# Designing a minibinder against a GAF domain-containing protein from Flavobacteriales bacterium

Target sequence: MNLASPPLRDLAERLLAEERAPGEGASDPPVARVCGKLGALLSKLAGAAGYRSLLSRALALAQVEAPALKTLHVLPDGKLIGFYEATEGTHKEEFARSEVALVAQLLGLLNTFIGEPLTLQLVKEAWPEIVLDPSSDSPKT

Starting binder sequence: SEEERERIEEQLRRILYIRGFRELAEEYRRLYEEGLSPEELDRRLEEIEERARRKRAEEEEIIRRIIEELSR

The predicted pose of the binder on its target:
């Protein structure tokens, strides 16, 4: 099952943009920081092991469409590793799409478990200054 | 007021959904510890996800009824 709907991919892109470092850049790609911020909140809600399992599921789902993510692993503490291999072997644009896929799958899992309203609330807690587009009513909401 | 009603709905969702979320995340954790094949793990996780969708629908109905009671 693919949990990454087009609206969730749009939200994922916004979150990744919030974490893009100015200049030549952070040692970690934006996806690591996005997952880290969501992970901090989700670990408080579900425990560290619970978050690790959710992230592992999101990663497995994203790897179906994003081969660049196949070098990534989720450590027991919930940290993602393997970015050096992924970024060195992948065009920047393809890696950016892979980042969107991973974040969108994680957001899709959240929507499945707690629904879109609460998911968006958690996003605003992690990124208080984010402007969520009043935009996209989901076609089915 | 409409703003107060929306705030109450949000609080109810937070209470109900966070508790259910913790339970489902624990089920996820237990499955990852069982050493299942990748295919069996995927199937079992999908079953949990399907149950979560049904539970959320039931909880939305509970919230709707509570809000209607408060609107009297």
């Amino acid at each position: 099952m693919n949990l990454a709907s087009p609206p969730l991919r749009d939200l994922a892109e916004r979150l990744l943009a919030e974490e893009r470092a100015p200049g030549e850049g952070a040692s970690d790609p934006p996806v690591a920081r996005v997952c880290g911020k969501l992970g901090a909140l989700l670990s408080k809600l579900a425990g560290a092991a619970g978050y690790r399992s959710l992230l592992s599921r999101a990663l497995a789902l994203a790897q179906v469409e994003a081969p660049a993510l196949k070098t990534l692993h989720v450590l027991p503490d919930g940290k993602l590793i393997g970015f050096y291999e992924a970024t060195e072997g992948t065009h920047k644009e393809e890696f950016a799409r892979s980042e969107v896929a991973l974040v969108a799958q994680l957001l899709g899992l959240l929507n499945t478990f707690i629904g879109e309203p609460l998911t968006l609330q958690l996003v605003k807690e992690a990124w208080p200054e984010i402007v969520l587009d009043p935009s996209s009513d989901s076609p089915k909401t | 007021s409409e703003e107060e009603r929306e705030r109450i709905e949000e609080q109810l969702r937070r209470i109900l959904y966070i508790r259910g979320f913790r339970e489902l995340a624990e089920e996820y954790r237990r499955l990852y510890e069982e050493g299942l094949s990748p295919e069996e793990l995927d199937r079992r996780l999908e079953e949990i996800e399907e149950r979560a969708r049904r539970k959320r629908a039931e909880e939305e109905e509970i919230i709707r009824r509570i809000i209607e009671e408060l609107s009297r």

All structures and binding outcomes here are computed predictions, with no measured affinities behind them.

## Helix 2 beside target F113

The starting design serves as the current lead. The first mutation, E49->V, replaces a binder glutamate that forms a salt bridge with target R57 and lies against L109 and F113. Predicted binding is far worse than the lead's. The mutant cannot be placed reliably on the target, perhaps because valine is short, has no polar group to offer R57, and favors helices less.

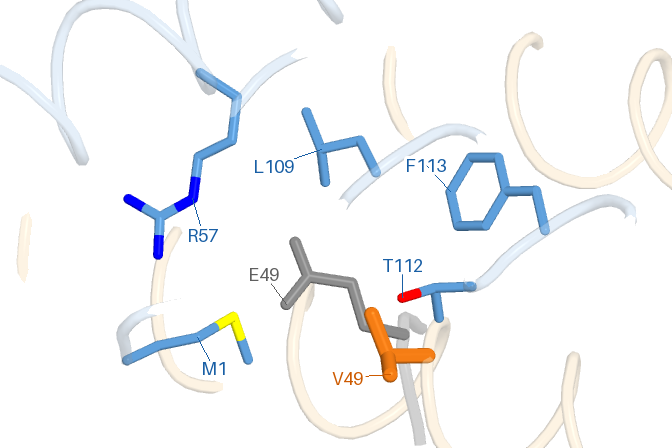
E49->V near target R57, L109 and F113, with the old side chain in gray, the new one in orange and target residues in blue. Here and below, any dashes link polar atoms that lie close in one sampled model; the text goes by what most predictions agree on, which may be fewer bonds.

R56->W changes a binder arginine that rests against target G115. The modelled interface is less stable. Tryptophan hydrogen-bonds to the target's T112 backbone and meets F113 and I114, while binder A52 picks up T112. These added contacts do not explain the loss, though a rigid ring may fit here less easily than a flexible chain.

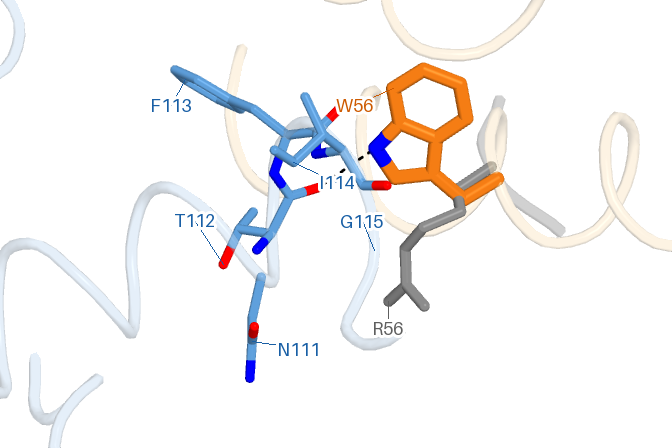
R56->W beside target residues N111 to G115.

## The middle and end of helix 1

Binder R22 leans on target L45 and hydrogen-bonds to its backbone. The R22->P mutant is predicted to underperform the current lead by a wide margin. No dependable bound arrangement emerges. Proline lacks the amide hydrogen that a helix needs, so it probably distorts helix 1.

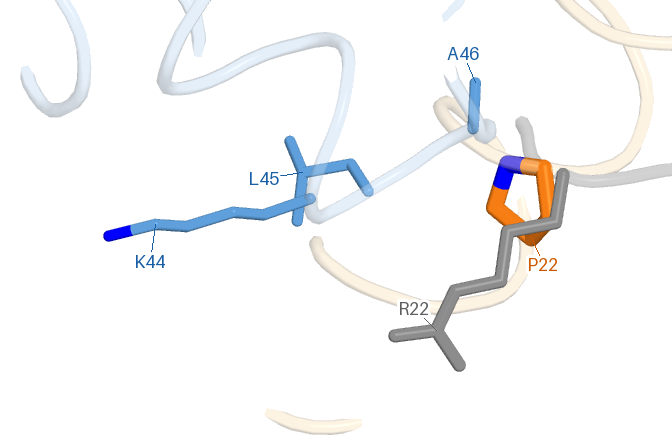
R22->P, overlaid on the earlier design's pose, near target K44, L45 and A46.

Y32->L removes a binder ring that covers target S53 and S56 and hydrogen-bonds to the R57 backbone. Computed engagement of the target wanes. Leucine retains only S53, suggesting that this polar patch rewards tyrosine's reach and hydroxyl group.

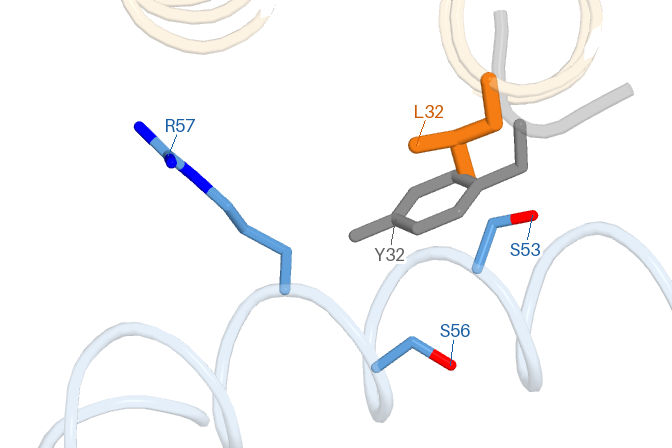
Y32->L with target S53, S56 and R57.

R22->A trims the binder side chain that meets target L45 to a methyl group. Predicted binding is on par with the current lead, which stays in place. Alanine only grazes target L45 and A46, while binder R13 and R53 gain contacts with target P117 and T112, respectively. Arginine's hydrogen bond seems dispensable when the replacement suits a helix.

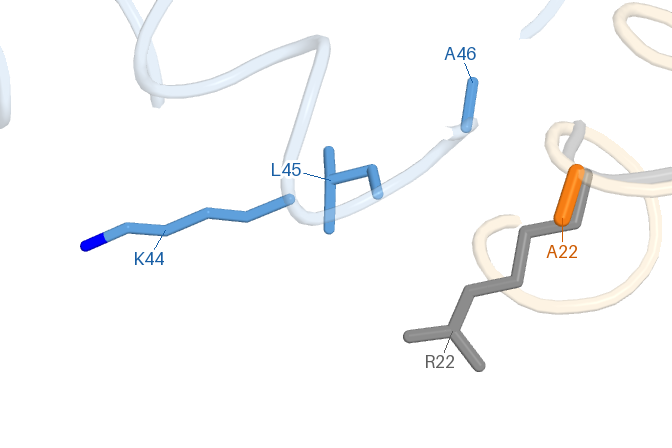
R22->A near target K44, L45 and A46.

## Around target R57 and the edges of the site

E49->Q removes the charge from the binder's salt bridge to target R57. The modelled interface is about as stable as before, and the mutation is not kept. Glutamine hydrogen-bonds to R57 and still meets L109 and F113. Binder E46 now forms a salt bridge with R57, and binder R53 reaches target T112. Set beside valine, this suggests that length and polarity matter more than charge at position 49, although E46 may be compensating.

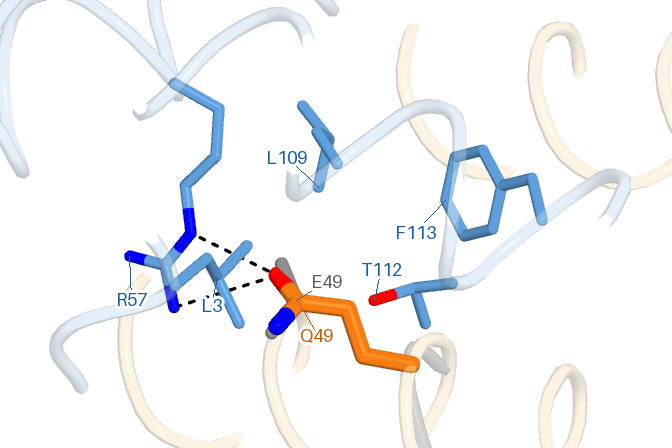
E49->Q among target R57, L109, T112 and F113.

Binder R29 lies against target A49. In the prediction, the R29->M mutant's binding parallels that of the current lead, so arginine stays. Methionine makes the same contact, which probably needs only a stretch of nonpolar chain.

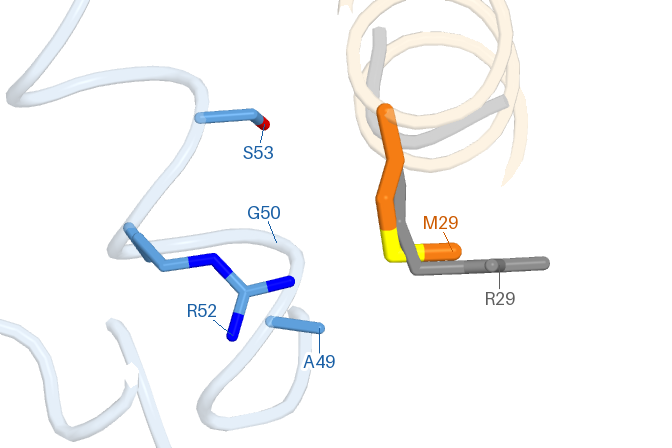
R29->M near target A49, G50, R52 and S53.

R14->A shortens a binder arginine that touches target L118 and forms a salt bridge with E125. Engagement is predicted to weaken. Alanine holds no lasting contact with the target, so the charge pair, the nonpolar contact or both appear useful.

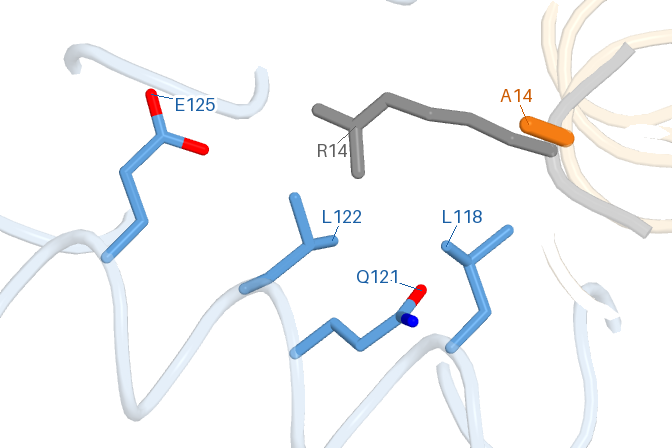
R14->A facing target L118, Q121, L122 and E125.

A52->M enlarges a small binder residue next to target F113. Computed binding is worse than the current lead's. Methionine finds no additional partner, and binder E49 loses target L109. The longer chain may crowd a spot that alanine already fills.

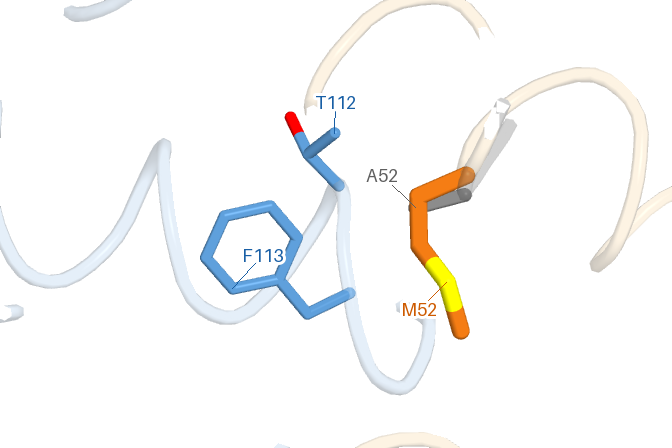
A52->M beside target T112 and F113.

## The target surface near F113, I114 and L45

Y17->L exchanges the binder tyrosine resting on target I114 for an aliphatic residue. The interface is predicted to be more stable, and this mutant becomes the current lead. Leucine touches both I114 and L118, and binder R53 meets target T112. That last contact also appears in neutral mutants, so the likelier cause is leucine's fit against two greasy side chains.

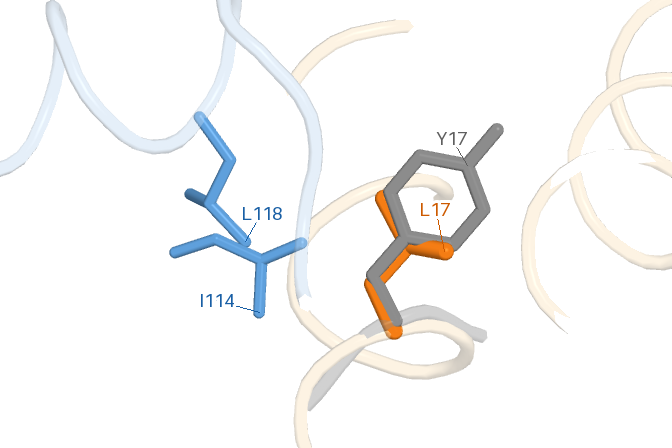
Y17->L with target I114 and L118.

In this lead, binder R56 hydrogen-bonds to the backbone of target N111 and T112 and lies along I114 and G115. The R56->Q mutant's modelled binding matches the lead's, and it is not adopted. Glutamine loses the hydrogen bonds but keeps I114 and G115. A slim, flexible chain seems sufficient, consistent with the result for tryptophan.

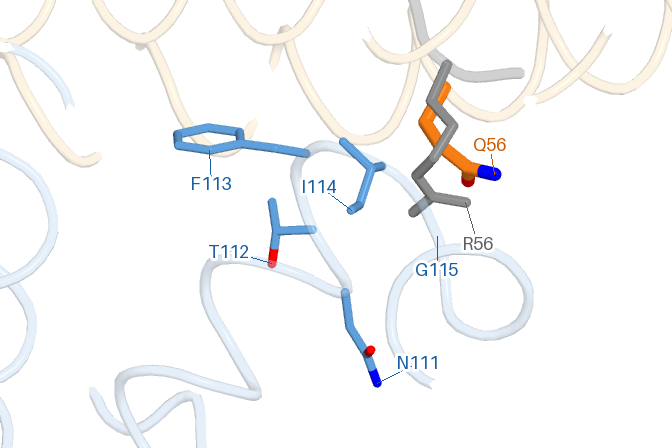
R56->Q alongside target residues N111 to G115.

R22->K is a conservative change to a binder residue that now touches target L45 and A46. Predicted engagement persists essentially unchanged, and the lead stands. Lysine keeps only L45, but like alanine it is comfortable in a helix, which may be what counts.

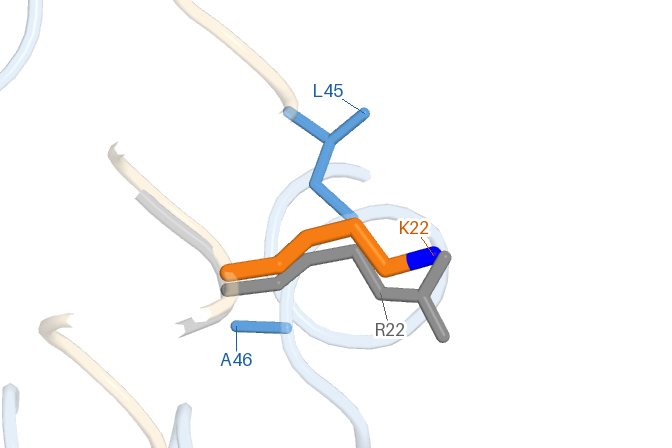
R22->K next to target L45 and A46.

L24->F puts an aromatic ring where binder leucine contacts target F113. Predicted binding is far better than that of the current lead, and the mutant takes its place, carrying Y17->L/L24->F. The partner is still F113 alone. The gain probably reflects a closer fit, since two rings can share more surface than a ring and a leucine.

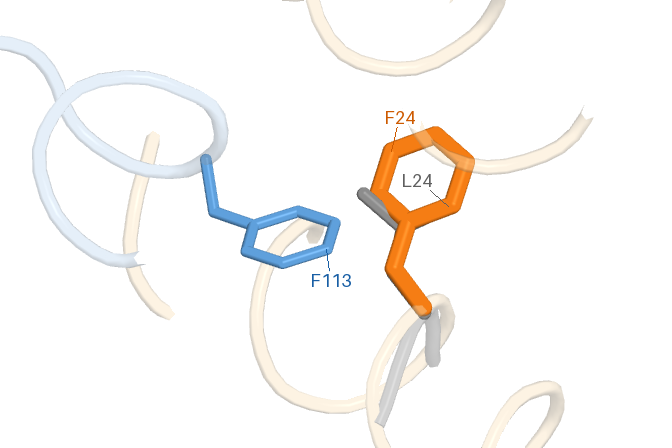
L24->F with target F113.

## The rim at target M1, P117 and T112

E46->H alters the binder residue touching target M1. The computed interface is about equally stable, so glutamate is retained. Histidine also touches M1, and this contact at the target's chain end appears to need no negative charge.

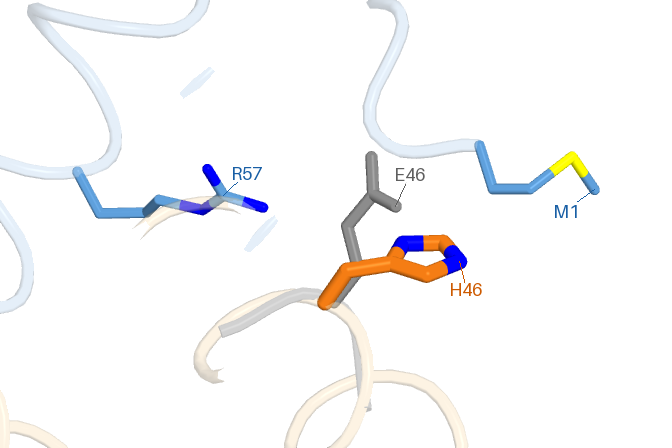
E46->H near target M1 and R57.

Binder R13 sits against target P117. The R13->W mutant is predicted to fall far short of the current lead. Tryptophan makes no persistent target contact, and the surroundings shift. Binder R14 gains contact with target L118 and a hydrogen bond to Q121, and binder I48 reaches F113, but binder I18 loses L118 and R53 loses T112. The bulky ring may disturb how the binder sits as a whole.

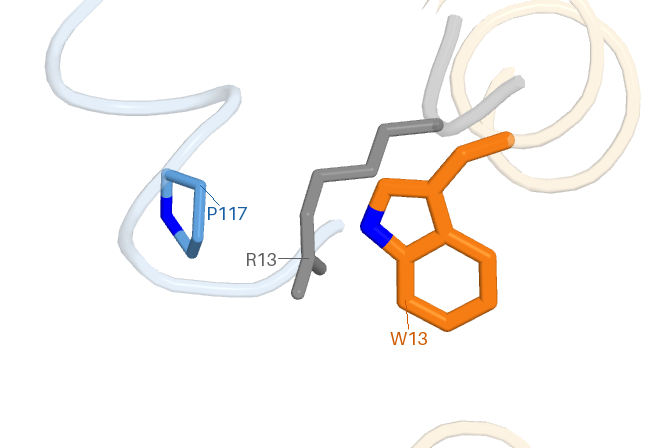
R13->W near target P117.

R53->I places a branched, nonpolar residue where binder arginine meets target T112. Modelled engagement holds steady, leaving the lead as it is. Isoleucine preserves the contact, which apparently does not depend on charge.

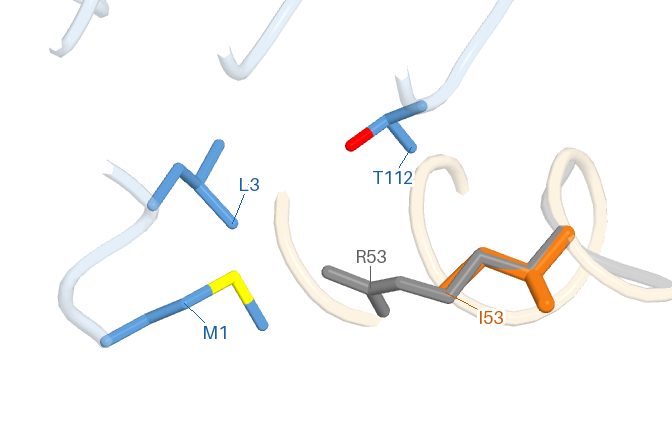
R53->I with target M1, L3 and T112.

R53->S tests a small polar residue at the same binder position beside target T112. Predicted binding is again level with the current lead, and arginine remains. Serine scarcely reaches T112, implying that this contact contributes little.

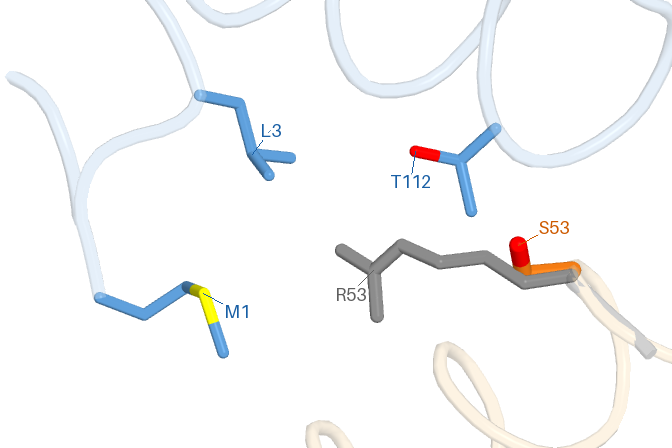
R53->S with target M1, L3 and T112.

## Helix 1 opposite target A46

R22->N replaces the binder arginine that, in the current lead, contacts target L45 and hydrogen-bonds to its backbone. The predicted interface is less stable. Asparagine touches A46 instead, and neighboring binder F21 loses target L110. Since alanine is tolerated, shortness is an unlikely cause. Asparagine's low helix propensity better fits all the variants here and may unsettle F21.

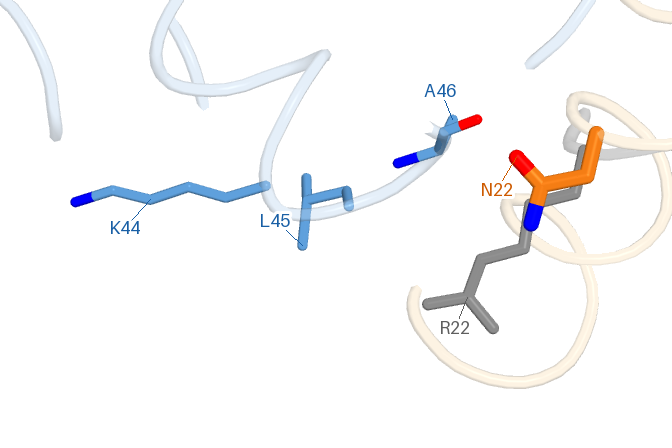
R22->N near target K44, L45 and A46.

A25->M lengthens a binder residue that only brushes target A46 and G50. This mutant is computed to outperform the current lead and replaces it. Methionine contacts A46 and G50 and extends to L54 and F113. Those two small target residues probably leave a hollow that a flexible, nonpolar chain can fill.

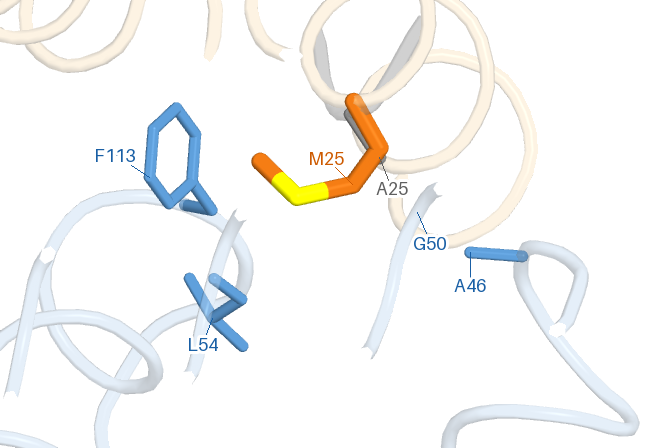
A25->M among target A46, G50, L54 and F113.

## The complete interface

The best design carries Y17->L/L24->F/A25->M. It is predicted to bind far better than the starting design, and its interface is modelled with confidence.

Final binder sequence: SEEERERIEEQLRRILLIRGFREFMEEYRRLYEEGLSPEELDRRLEEIEERARRKRAEEEEIIRRIIEELSR

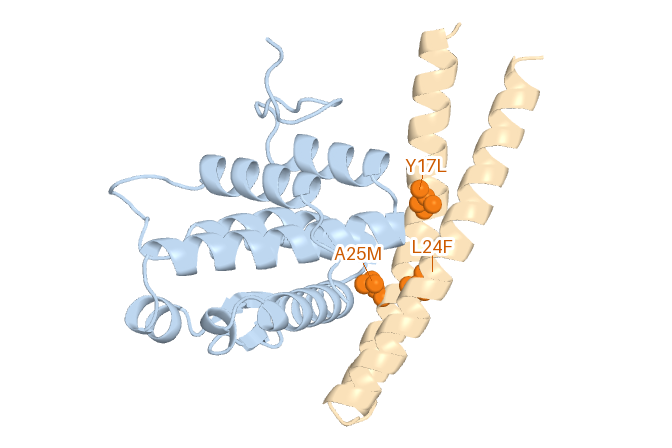
The whole final complex, with the target in pale blue, the binder in pale orange and the side chains that differ from the start as orange spheres.

## What the target wants from a binder

The predictions favor a well-filled hydrophobic center around target F113, I114 and L54, supplied mainly by helix 1: leucine at binder position 17, phenylalanine at 24 and methionine at 25. Binder F21 and Y28 also make broad contact there, although neither is tested by mutation.

Around that center, the models favor binder R14 opposite target E125, Y32 against the serines and R57 backbone, and a long polar residue such as glutamate or glutamine at 49 facing R57. Position 52 does better as alanine than as methionine, and 56 accepts a flexible arginine or glutamine. Positions 29, 46 and 53 tolerate the substitutions tried, and 22 accepts the helix formers arginine, lysine and alanine.

The predictions argue against proline or asparagine at 22, valine at 49, tryptophan at 13 or 56, alanine at 14 and leucine at 32. Added bulk appears to pay only where the target offers nonpolar surface and room to reach it.